# Designing a minibinder against GldB

A loop tyrosine, separated from a second tyrosine by a single asparagine, marks our site on GldB, a gliding motility lipoprotein from Bacteroidota. The binder has 94 residues. Nothing here is measured: the structures are computed, and every outcome is inferred from them.

Target sequence (possibly one domain of the protein): MCKRILFIPIFILVLTSCKNNALDVDISGVDAKPLEVLRLENDLFAINAANFDEKNKALNAKYGTYYEHYISGFLNPLGGTRDSLYKSKVLDFTQDKDMKETYAYVRKLYPDAAIEEINNELTNCVKRFKYHFPKRRLPTKLITCTTGYNYAVAYMDSALILGMDMYLNDTAKFYQMLNTPKYQVRMMNENYILPNLAKGWMLIEFDNAKSINTLLYHTIFYGKIFYAINALLPNTNDSLIIGYTSKQMKYCDENEKNLWGYFAEKNRLYENNLKTVQELTTDGPFTGAISKECPPRIAMWIGWQIVRSYMKNNKEVTLEQLMNETDSQKILSKSKYRP

Starting binder: MKKEFDYEKLIKSVKEIRELSRKKKITWIEAQRRFREIKYEYQEKYDLTFEEFYELVDKYKEENNPSDEDLEAVLIILNRLIARANGGILPKVK

Here is the predicted structure of the unmutated complex.
Amino acid sequence: MCKRILFIPIFILVLTSCKNNALDVDISGVDAKPLEVLRLENDLFAINAANFDEKNKALNAKYGTYYEHYISGFLNPLGGTRDSLYKSKVLDFTQDKDMKETYAYVRKLYPDAAIEEINNELTNCVKRFKYHFPKRRLPTKLITCTTGYNYAVAYMDSALILGMDMYLNDTAKFYQMLNTPKYQVRMMNENYILPNLAKGWMLIEFDNAKSINTLLYHTIFYGKIFYAINALLPNTNDSLIIGYTSKQMKYCDENEKNLWGYFAEKNRLYENNLKTVQELTTDGPFTGAISKECPPRIAMWIGWQIVRSYMKNNKEVTLEQLMNETDSQKILSKSKYRP
Amino acid sequence: MKKEFDYEKLIKSVKEIRELSRKKKITWIEAQRRFREIKYEYQEKYDLTFEEFYELVDKYKEENNPSDEDLEAVLIILNRLIARANGGILPKVK
Repeated sequence: MCKRILFIPIFILVLTSCKNNALDVDISGVDAKPLEVLRLENDLFAINAANFDEKNKALNAKYGTYYEHYISGFLNPLGGTRDSLYKSKVLDFTQDKDMKETYAYVRKLYPDAAIEEINNELTNCVKRFKYHFPKRRLPTKLITCTTGYNYAVAYMDSALILGMDMYLNDTAKFYQMLNTPKYQVRMMNENYILPNLAKGWMLIEFDNAKSINTLLYHTIFYGKIFYAINALLPNTNDSLIIGYTSKQMKYCDENEKNLWGYFAEKNRLYENNLKTVQELTTDGPFTGAISKECPPRIAMWIGWQIVRSYMKNNKEVTLEQLMNETDSQKILSKSKYRP
Repeated sequence: MKKEFDYEKLIKSVKEIRELSRKKKITWIEAQRRFREIKYEYQEKYDLTFEEFYELVDKYKEENNPSDEDLEAVLIILNRLIARANGGILPKVK
């Protein structure tokens, strides 16, 4: 029928070596435009004293309210673009030797062709989001920038924001000069761009509960977020999505029962204790409340396994229904999670 | 038991770093490194929740009626603390 019989074993091995992934839905019929790419760092680093007024007018027209937020969030927090210090702060930043060097390195690692490749993959994430959430509005723009090494991603006003200076690889000299912790530097490369964009997008899209401070709520909340990220990136390795090393993934696999025992012990799931939540959800080299061998943010991984179990045992539940479900105890109970 | 947040030391330290940077006595990267040291010091000393970091900005403004320069110095550090708590996502003030 096809080529030769001897290729049947190869086809079977490929199927068995790839986990069957119910999240890898067929998007071939989903229509979504590529996002409009805007490279703020190109426009910003073209500014000098001689052209400031012309370039500033063009920046404000091109980027609108996002440019105001960029300046207010980073370079001039109080005055934004309106006070007497704005011009000098922009010129100080754009003419700074180290910031010019950063910009040049961003250009070297992430020319327009590289950003186009990222945007093509991001378009598949947008198609998957539209498949799962047909009534929700979509991002329309991808804006790249430099952040002075302060943040990696943001999402606002239908724009996904990517700080390129947070993805310069572990050999970037300024990470060492900034004393950036090694556990952060390990993830500051192109392999984490799409997982981090999806994380930032899902966290903003589904941020909803303000008064619930139990470990159960936050564990399930992050479980839903990581399940949604996985749905946007169904062929991305779990280690890239959660940001764990191979050793940390192995620890999770070997200790899942004991980790769940810690969560379920002594009414810990139900106590209203933000310090406990912070200890189990904050980035770091490890989750010190459990051990130095336990990965950081362990509640996010545990929650992800609970939500995976919930969706496996309740196949009628859609991703949209999952994300709209506010009863964390219902999700836990119906998950039949027993590692 | 509760440690009082030392805004005065924070403001003095930040303003000194910014002045050195403006005068080109230190590089932009060195200034950012020193801001990170202040961030880590305050993070370790105060052990605040995500919600408590948001409240500090409002509390400082209400209780001190600060100059713009002083408020900006506080925001440089507190926004970095809030961003860490937010998983590296730049917070939007609600």

Each mutant is built on the current lead, initially the starting binder, and compared with it. Its mutations arrive together, so explanations are inferences.

## 1. Arg33Met/Ile89Leu

Arg33Met/Ile89Leu ranks worse. On binder helix 2, methionine keeps arginine's contact with target Leu178. The loop leucine still meets target Gly200 and adds Val153. These contacts do not explain the decline.

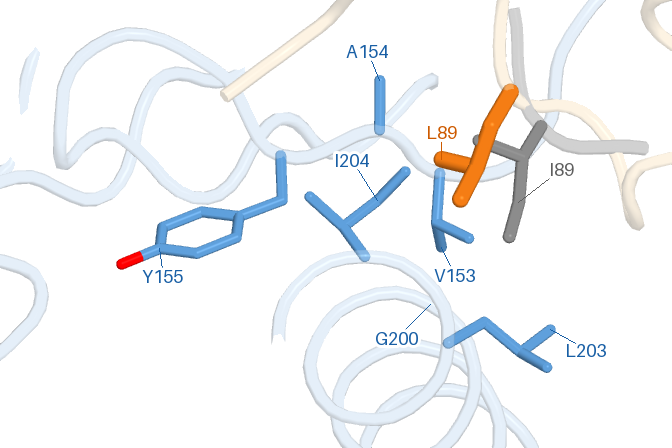
Ile89Leu near target Val153 and Gly200, with the old side chain gray, the new one orange and target residues blue. Only one of the repeated predictions is pictured each time, with dashes for its possible hydrogen bonds; the discussion ignores those that don't recur across predictions.

## 2. Arg36Ser/Glu72Asp

Arg36Ser/Glu72Asp is a poorer predicted binder. From helix 2, Arg36 lies against target Leu178 and hydrogen-bonds to Thr180 and the Tyr149 backbone; serine, probably too short, loses all of this. On helix 4, aspartate keeps the salt bridge to target Lys89 and the Pro77 contact but gives up Leu78.

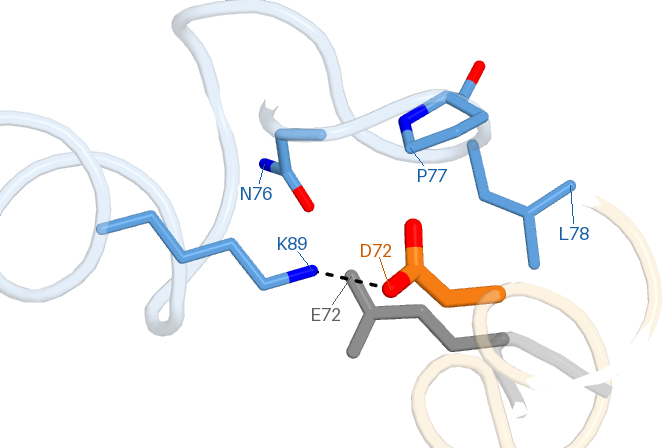
Glu72Asp beside target Pro77, Leu78 and Lys89.

## 3. Ile29Tyr/Glu51Phe

Ile29Tyr/Glu51Phe is predicted to destabilize the complex. Ile29, on helix 2, nestles among target Asp98, Met99, Tyr149, Phe174, Met177 and Leu178. Tyrosine loses Met99, Tyr149 and Phe174, suggesting that its ring fits poorly. The binder moves and its Arg36 loses target Thr180, although Phe51 on helix 3 finds target His218.

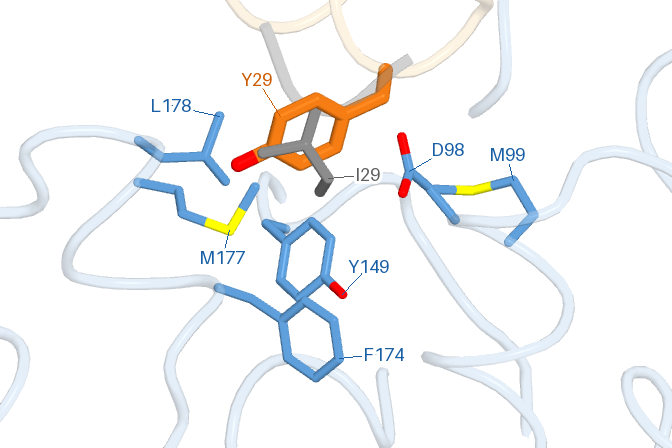
Ile29Tyr among target Met99, Tyr149, Phe174 and Leu178.

## 4. Arg33Leu/Arg36Gln/Leu75Phe

Arg33Leu/Arg36Gln/Leu75Phe ranks worse. Leu33 retains target Leu178, but Gln36 only grazes it and forms none of arginine's hydrogen bonds. On helix 4, Phe75 abandons leucine's contacts with target Pro77 and Leu78. Either loss could be responsible.

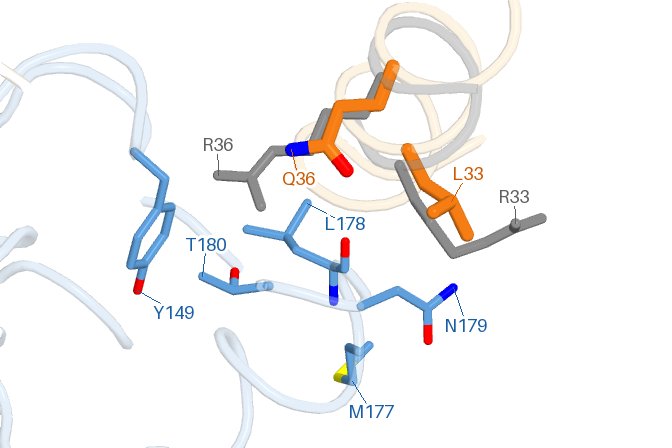
Arg33Leu and Arg36Gln near target Tyr149, Leu178 and Thr180.

## 5. Phe50Asn/Leu71Tyr/Leu90Gln

Phe50Asn/Leu71Tyr/Leu90Gln ranks about level with the current lead, which stays. Position 50 on helix 3 makes no lasting contact either way, and Tyr71 on helix 4 inherits leucine's contact with target Leu78. Loop residue Gln90 stays against target Tyr151 and adds a backbone-to-backbone hydrogen bond with Val153, which needs no particular side chain.

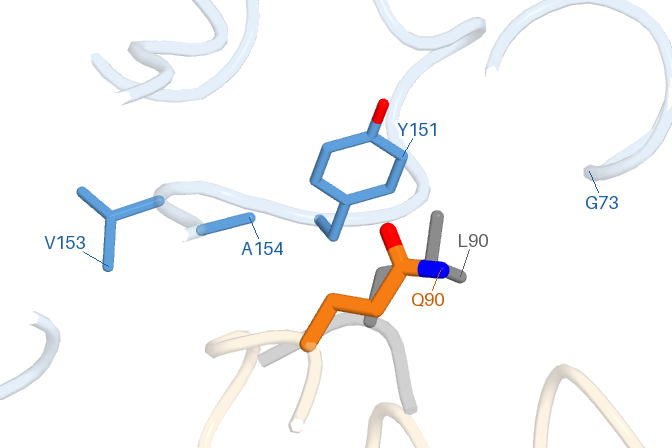
Leu90Gln beside target Tyr151 and Val153.

## 6. Asp47Tyr/Glu52Ile/Leu90Trp

Asp47Tyr/Glu52Ile/Leu90Trp leaves predicted stability essentially unchanged and is not kept. Where the loop aspartate skims target Lys275 and Gln278, tyrosine covers His218, Leu274 and Gln278. Position 52 on helix 3 remains unengaged. Trp90 keeps target Tyr151, adds Gly73, Phe74 and Ala154, and forms the Val153 backbone bond. More contact does not guarantee a better rank.

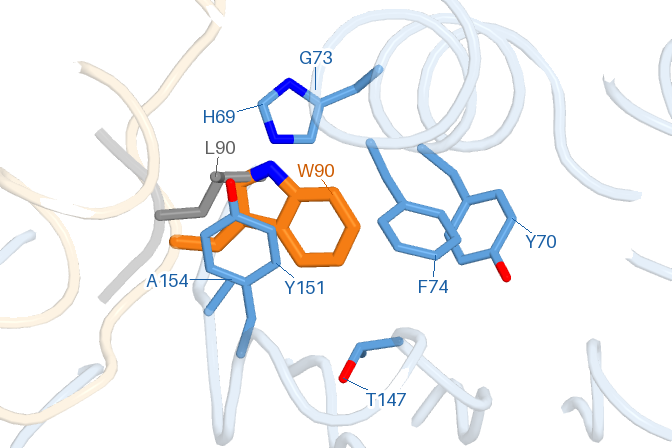
Leu90Trp near target Gly73, Phe74, Tyr151 and Ala154.

## 7. Ile29Met/Leu48Gln

Ile29Met/Leu48Gln is a comparable predicted binder, so the current lead stands. Methionine loses target Met99 and Met177 but holds Asp98, Tyr149, Phe174 and Leu178; a flexible nonpolar chain may adapt better than tyrosine. Loop position 48 remains peripheral, near target Gln278. As the binder resettles, its Lys24 gains a salt bridge to target Asp92, while its Glu72 loses the bridge to target Lys89.

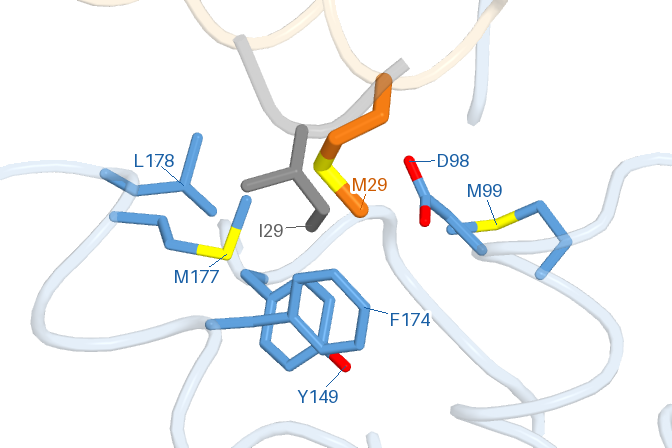
Ile29Met among target Asp98, Tyr149, Phe174 and Leu178.

## 8. Arg33Gln/Arg36Glu/Glu52Arg

Arg33Gln/Arg36Glu/Glu52Arg ranks much the same and is set aside. Gln33 keeps target Leu178 and hydrogen-bonds to the Met177 backbone. Glu36 forfeits arginine's contacts, and Arg52 finds no partner. In a changed orientation, binder Arg18 and Asn79 bond to the backbones of target Pro77 and Phe74, respectively. These gains may compensate, so Arg36 is not indispensable.

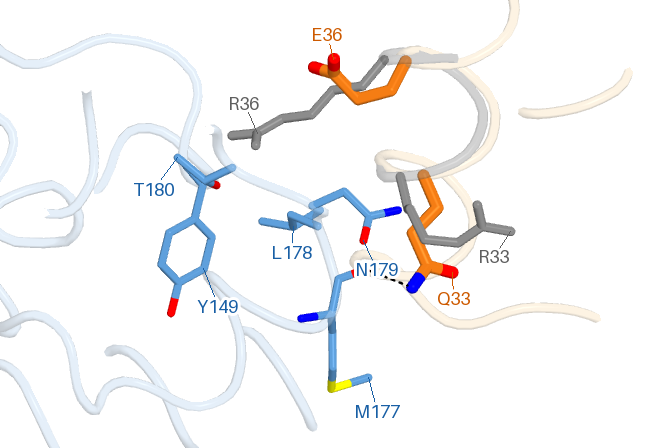
Arg33Gln and Arg36Glu near target Tyr149, Met177 and Leu178.

## 9. Arg18Tyr/Ile29Asn

Arg18Tyr/Ile29Asn is a far poorer predicted binder. The complex is too uncertain to read contacts from. Tyrosine removes a helix 1 charge near the like-charged target Lys89, which seems harmless. The likelier cause is polar asparagine entering the largely hydrophobic pocket that Ile29 fills.

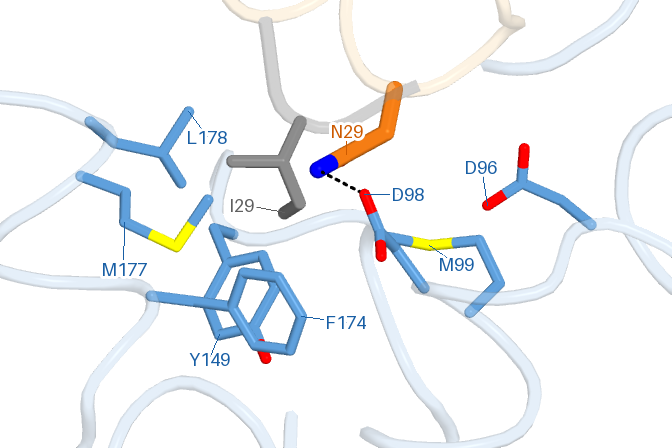
Ile29Asn with target Met99, Tyr149, Phe174 and Leu178.

## 10. Thr27Val/Arg36Tyr/Leu75Phe

Thr27Val/Arg36Tyr/Leu75Phe is predicted to destabilize the complex. Loop position 27 only brushes target Asp98, as before. Tyr36 preserves the hydrogen bond to the target Tyr149 backbone but loses Leu178 and Thr180, while Phe75 keeps target Leu78 without Pro77. Both appear to be incomplete substitutes.

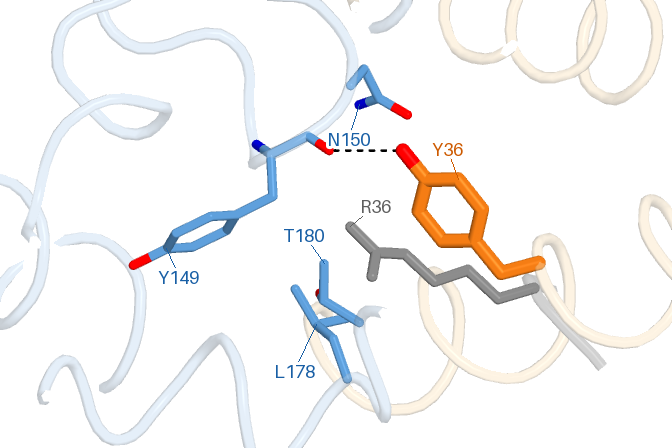
Arg36Tyr near target Tyr149, Leu178 and Thr180.

## 11. Arg22Phe/Arg33Lys

Arg22Phe/Arg33Lys is a better predicted binder and becomes the current lead. On helix 1, Arg22 has no stable partner, whereas phenylalanine rests against target Leu85 and Lys89. A ring suits both leucine and the hydrocarbon stem of lysine, making this a plausible source of the gain. Lys33 trades arginine's Leu178 packing for light contact with target Met177, Leu178 and Asn179. The binder also repositions: its Lys24 pairs with target Asp92, and its Arg36 bonds to the target Leu178 backbone.

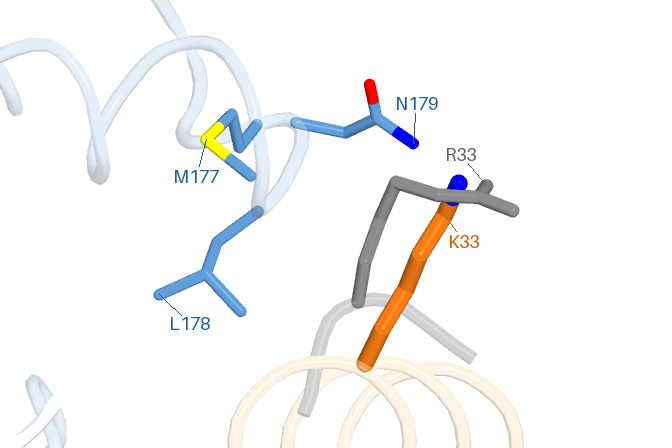
Arg33Lys beside target Met177, Leu178 and Asn179.

## 12. Leu75Ile/Ile89Glu

Leu75Ile/Ile89Glu ranks far worse and is dropped. In the current lead, Leu75 skims target Gly73 and Tyr151, and Ile89 lies against target Asn196 and Lys199. Ile75 now meets target Leu78, while Glu89 exchanges packing for a salt bridge to Lys199. That bridge apparently cannot offset a rearrangement that pulls binder Phe22 off target Leu85 and Lys89.

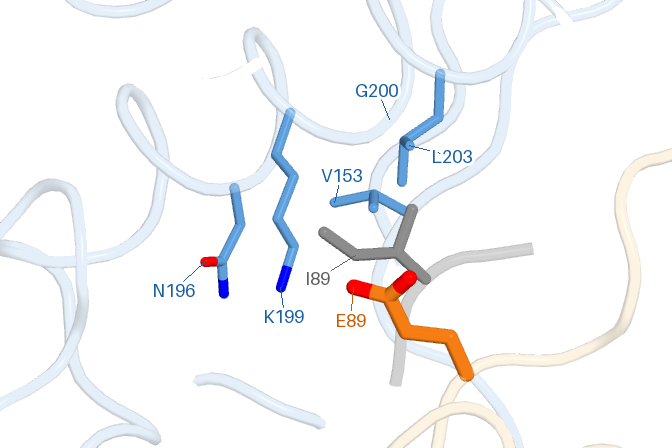
Ile89Glu near target Asn196, Lys199 and Gly200.

## 13. Ile89Thr/Lys92Met

Ile89Thr/Lys92Met is predicted to destabilize the complex greatly. The smaller threonine leaves target Asn196 and Lys199 for Val153. Further along the loop, methionine loses lysine's salt bridge to target Asp207 and its Ile204 contact, gaining a backbone bond with Tyr155. The binder is displaced, and its Phe22 again loses target Lys89.

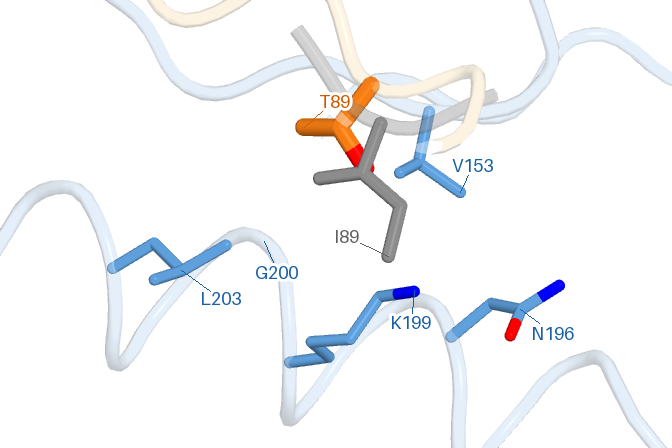
Ile89Thr near target Val153, Asn196 and Lys199.

## 14. Asp68Glu/Glu72Tyr/Ala83Pro

Asp68Glu/Glu72Tyr/Ala83Pro is a much poorer predicted binder. All lie on helix 4. Glu68 loses aspartate's salt bridge to target Arg82 and merely grazes Leu78. Tyr72 moves onto target Pro77 and Leu78, giving up Ser72, Gly79 and a hydrogen bond to the Gly80 backbone. Pro83 loses alanine's contact with target Tyr151 and, lacking an amide hydrogen, may distort the helix. Binder Phe22 also slips off its partners.

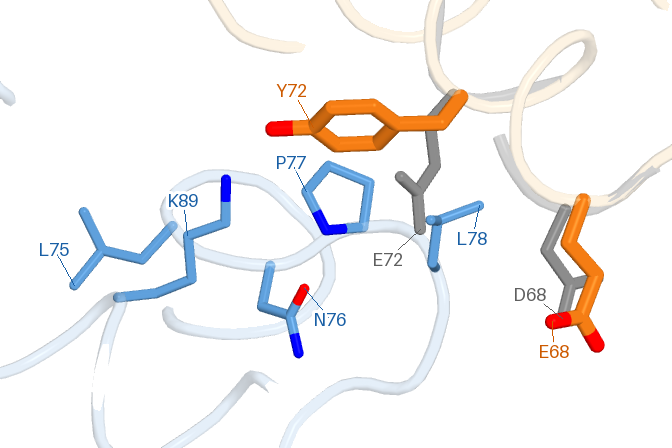
Glu72Tyr and Asp68Glu near target Pro77, Leu78 and Lys89, with the old binder overlaid on the new pose.

## 15. Arg18Phe/Ala83Ile/Arg84Phe

Arg18Phe/Ala83Ile/Arg84Phe is predicted to stabilize the complex and becomes the current lead. Phe18 keeps target Pro77, adds Leu78 and removes the likely repulsion with Lys89. On helix 4, Ile83 offers target Tyr151 more nonpolar surface than alanine. Where Arg84 brushes target Thr282 and Asp283, Phe84 lies against Gln184 and hydrogen-bonds to it through its own backbone. The binder readjusts, bringing its Trp28 onto target Phe74. Any of these changes could contribute.

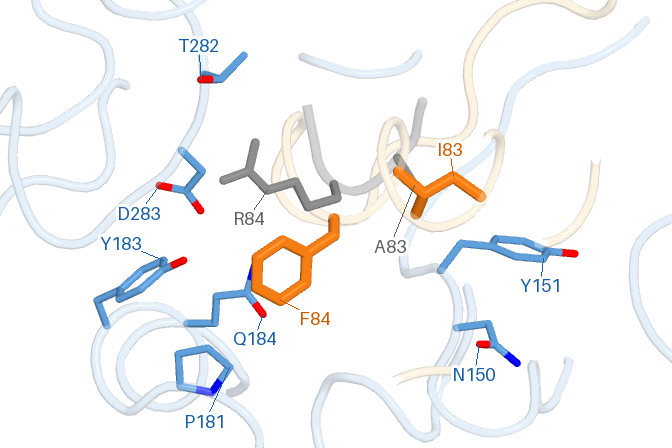
Arg84Phe and Ala83Ile near target Tyr151, Gln184, Thr282 and Asp283.

## What the target wants

The best design carries Arg18Phe/Arg22Phe/Arg33Lys/Ala83Ile/Arg84Phe. It ranks far better than the start, and its interface is predicted with confidence.

Final binder: MKKEFDYEKLIKSVKEIFELSFKKKITWIEAQKRFREIKYEYQEKYDLTFEEFYELVDKYKEENNPSDEDLEAVLIILNRLIIFANGGILPKVK

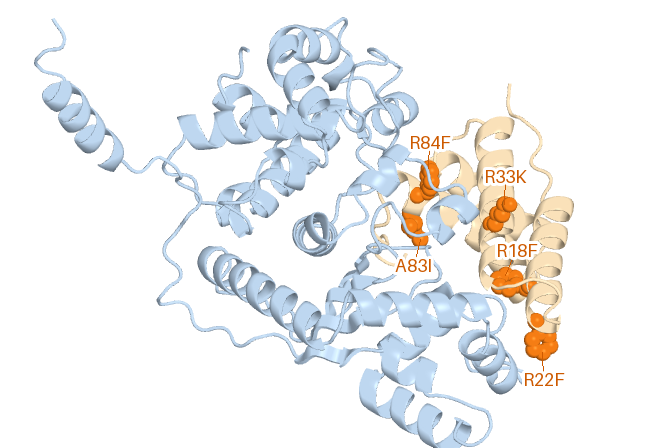
The final complex, with the target pale blue, the binder pale orange and side chains that differ from the start as orange spheres.

The predictions favor a nonpolar core on binder helix 2. Trp28, never mutated, sits among target Phe74, Leu75, Phe93 and Met99 and hydrogen-bonds to Asp92. Position 29 suits isoleucine, or methionine, against target Tyr149, Phe174 and Leu178. Nearby, Arg36 supplies the length and hydrogen-bond donors to reach target Thr180 and the Tyr149 and Leu178 backbones.

Around this core, they favor aromatic rings at binder positions 18 and 22, facing target Pro77, Leu78, Leu85 and Lys89, and hydrophobic residues at 83 and 84, facing target Tyr151 and Gln184. The terminal loop is best served by isoleucine at 89, against target Lys199 and Gly200, and by backbone pairing with target Val153, while position 90 tolerates varied side chains.

Although no mutation is tested alone, the predictions argue against tyrosine or asparagine at binder position 29, polar residues at 89, proline at 83, and replacing Arg36, Glu72, Leu75 or Lys92 without compensation.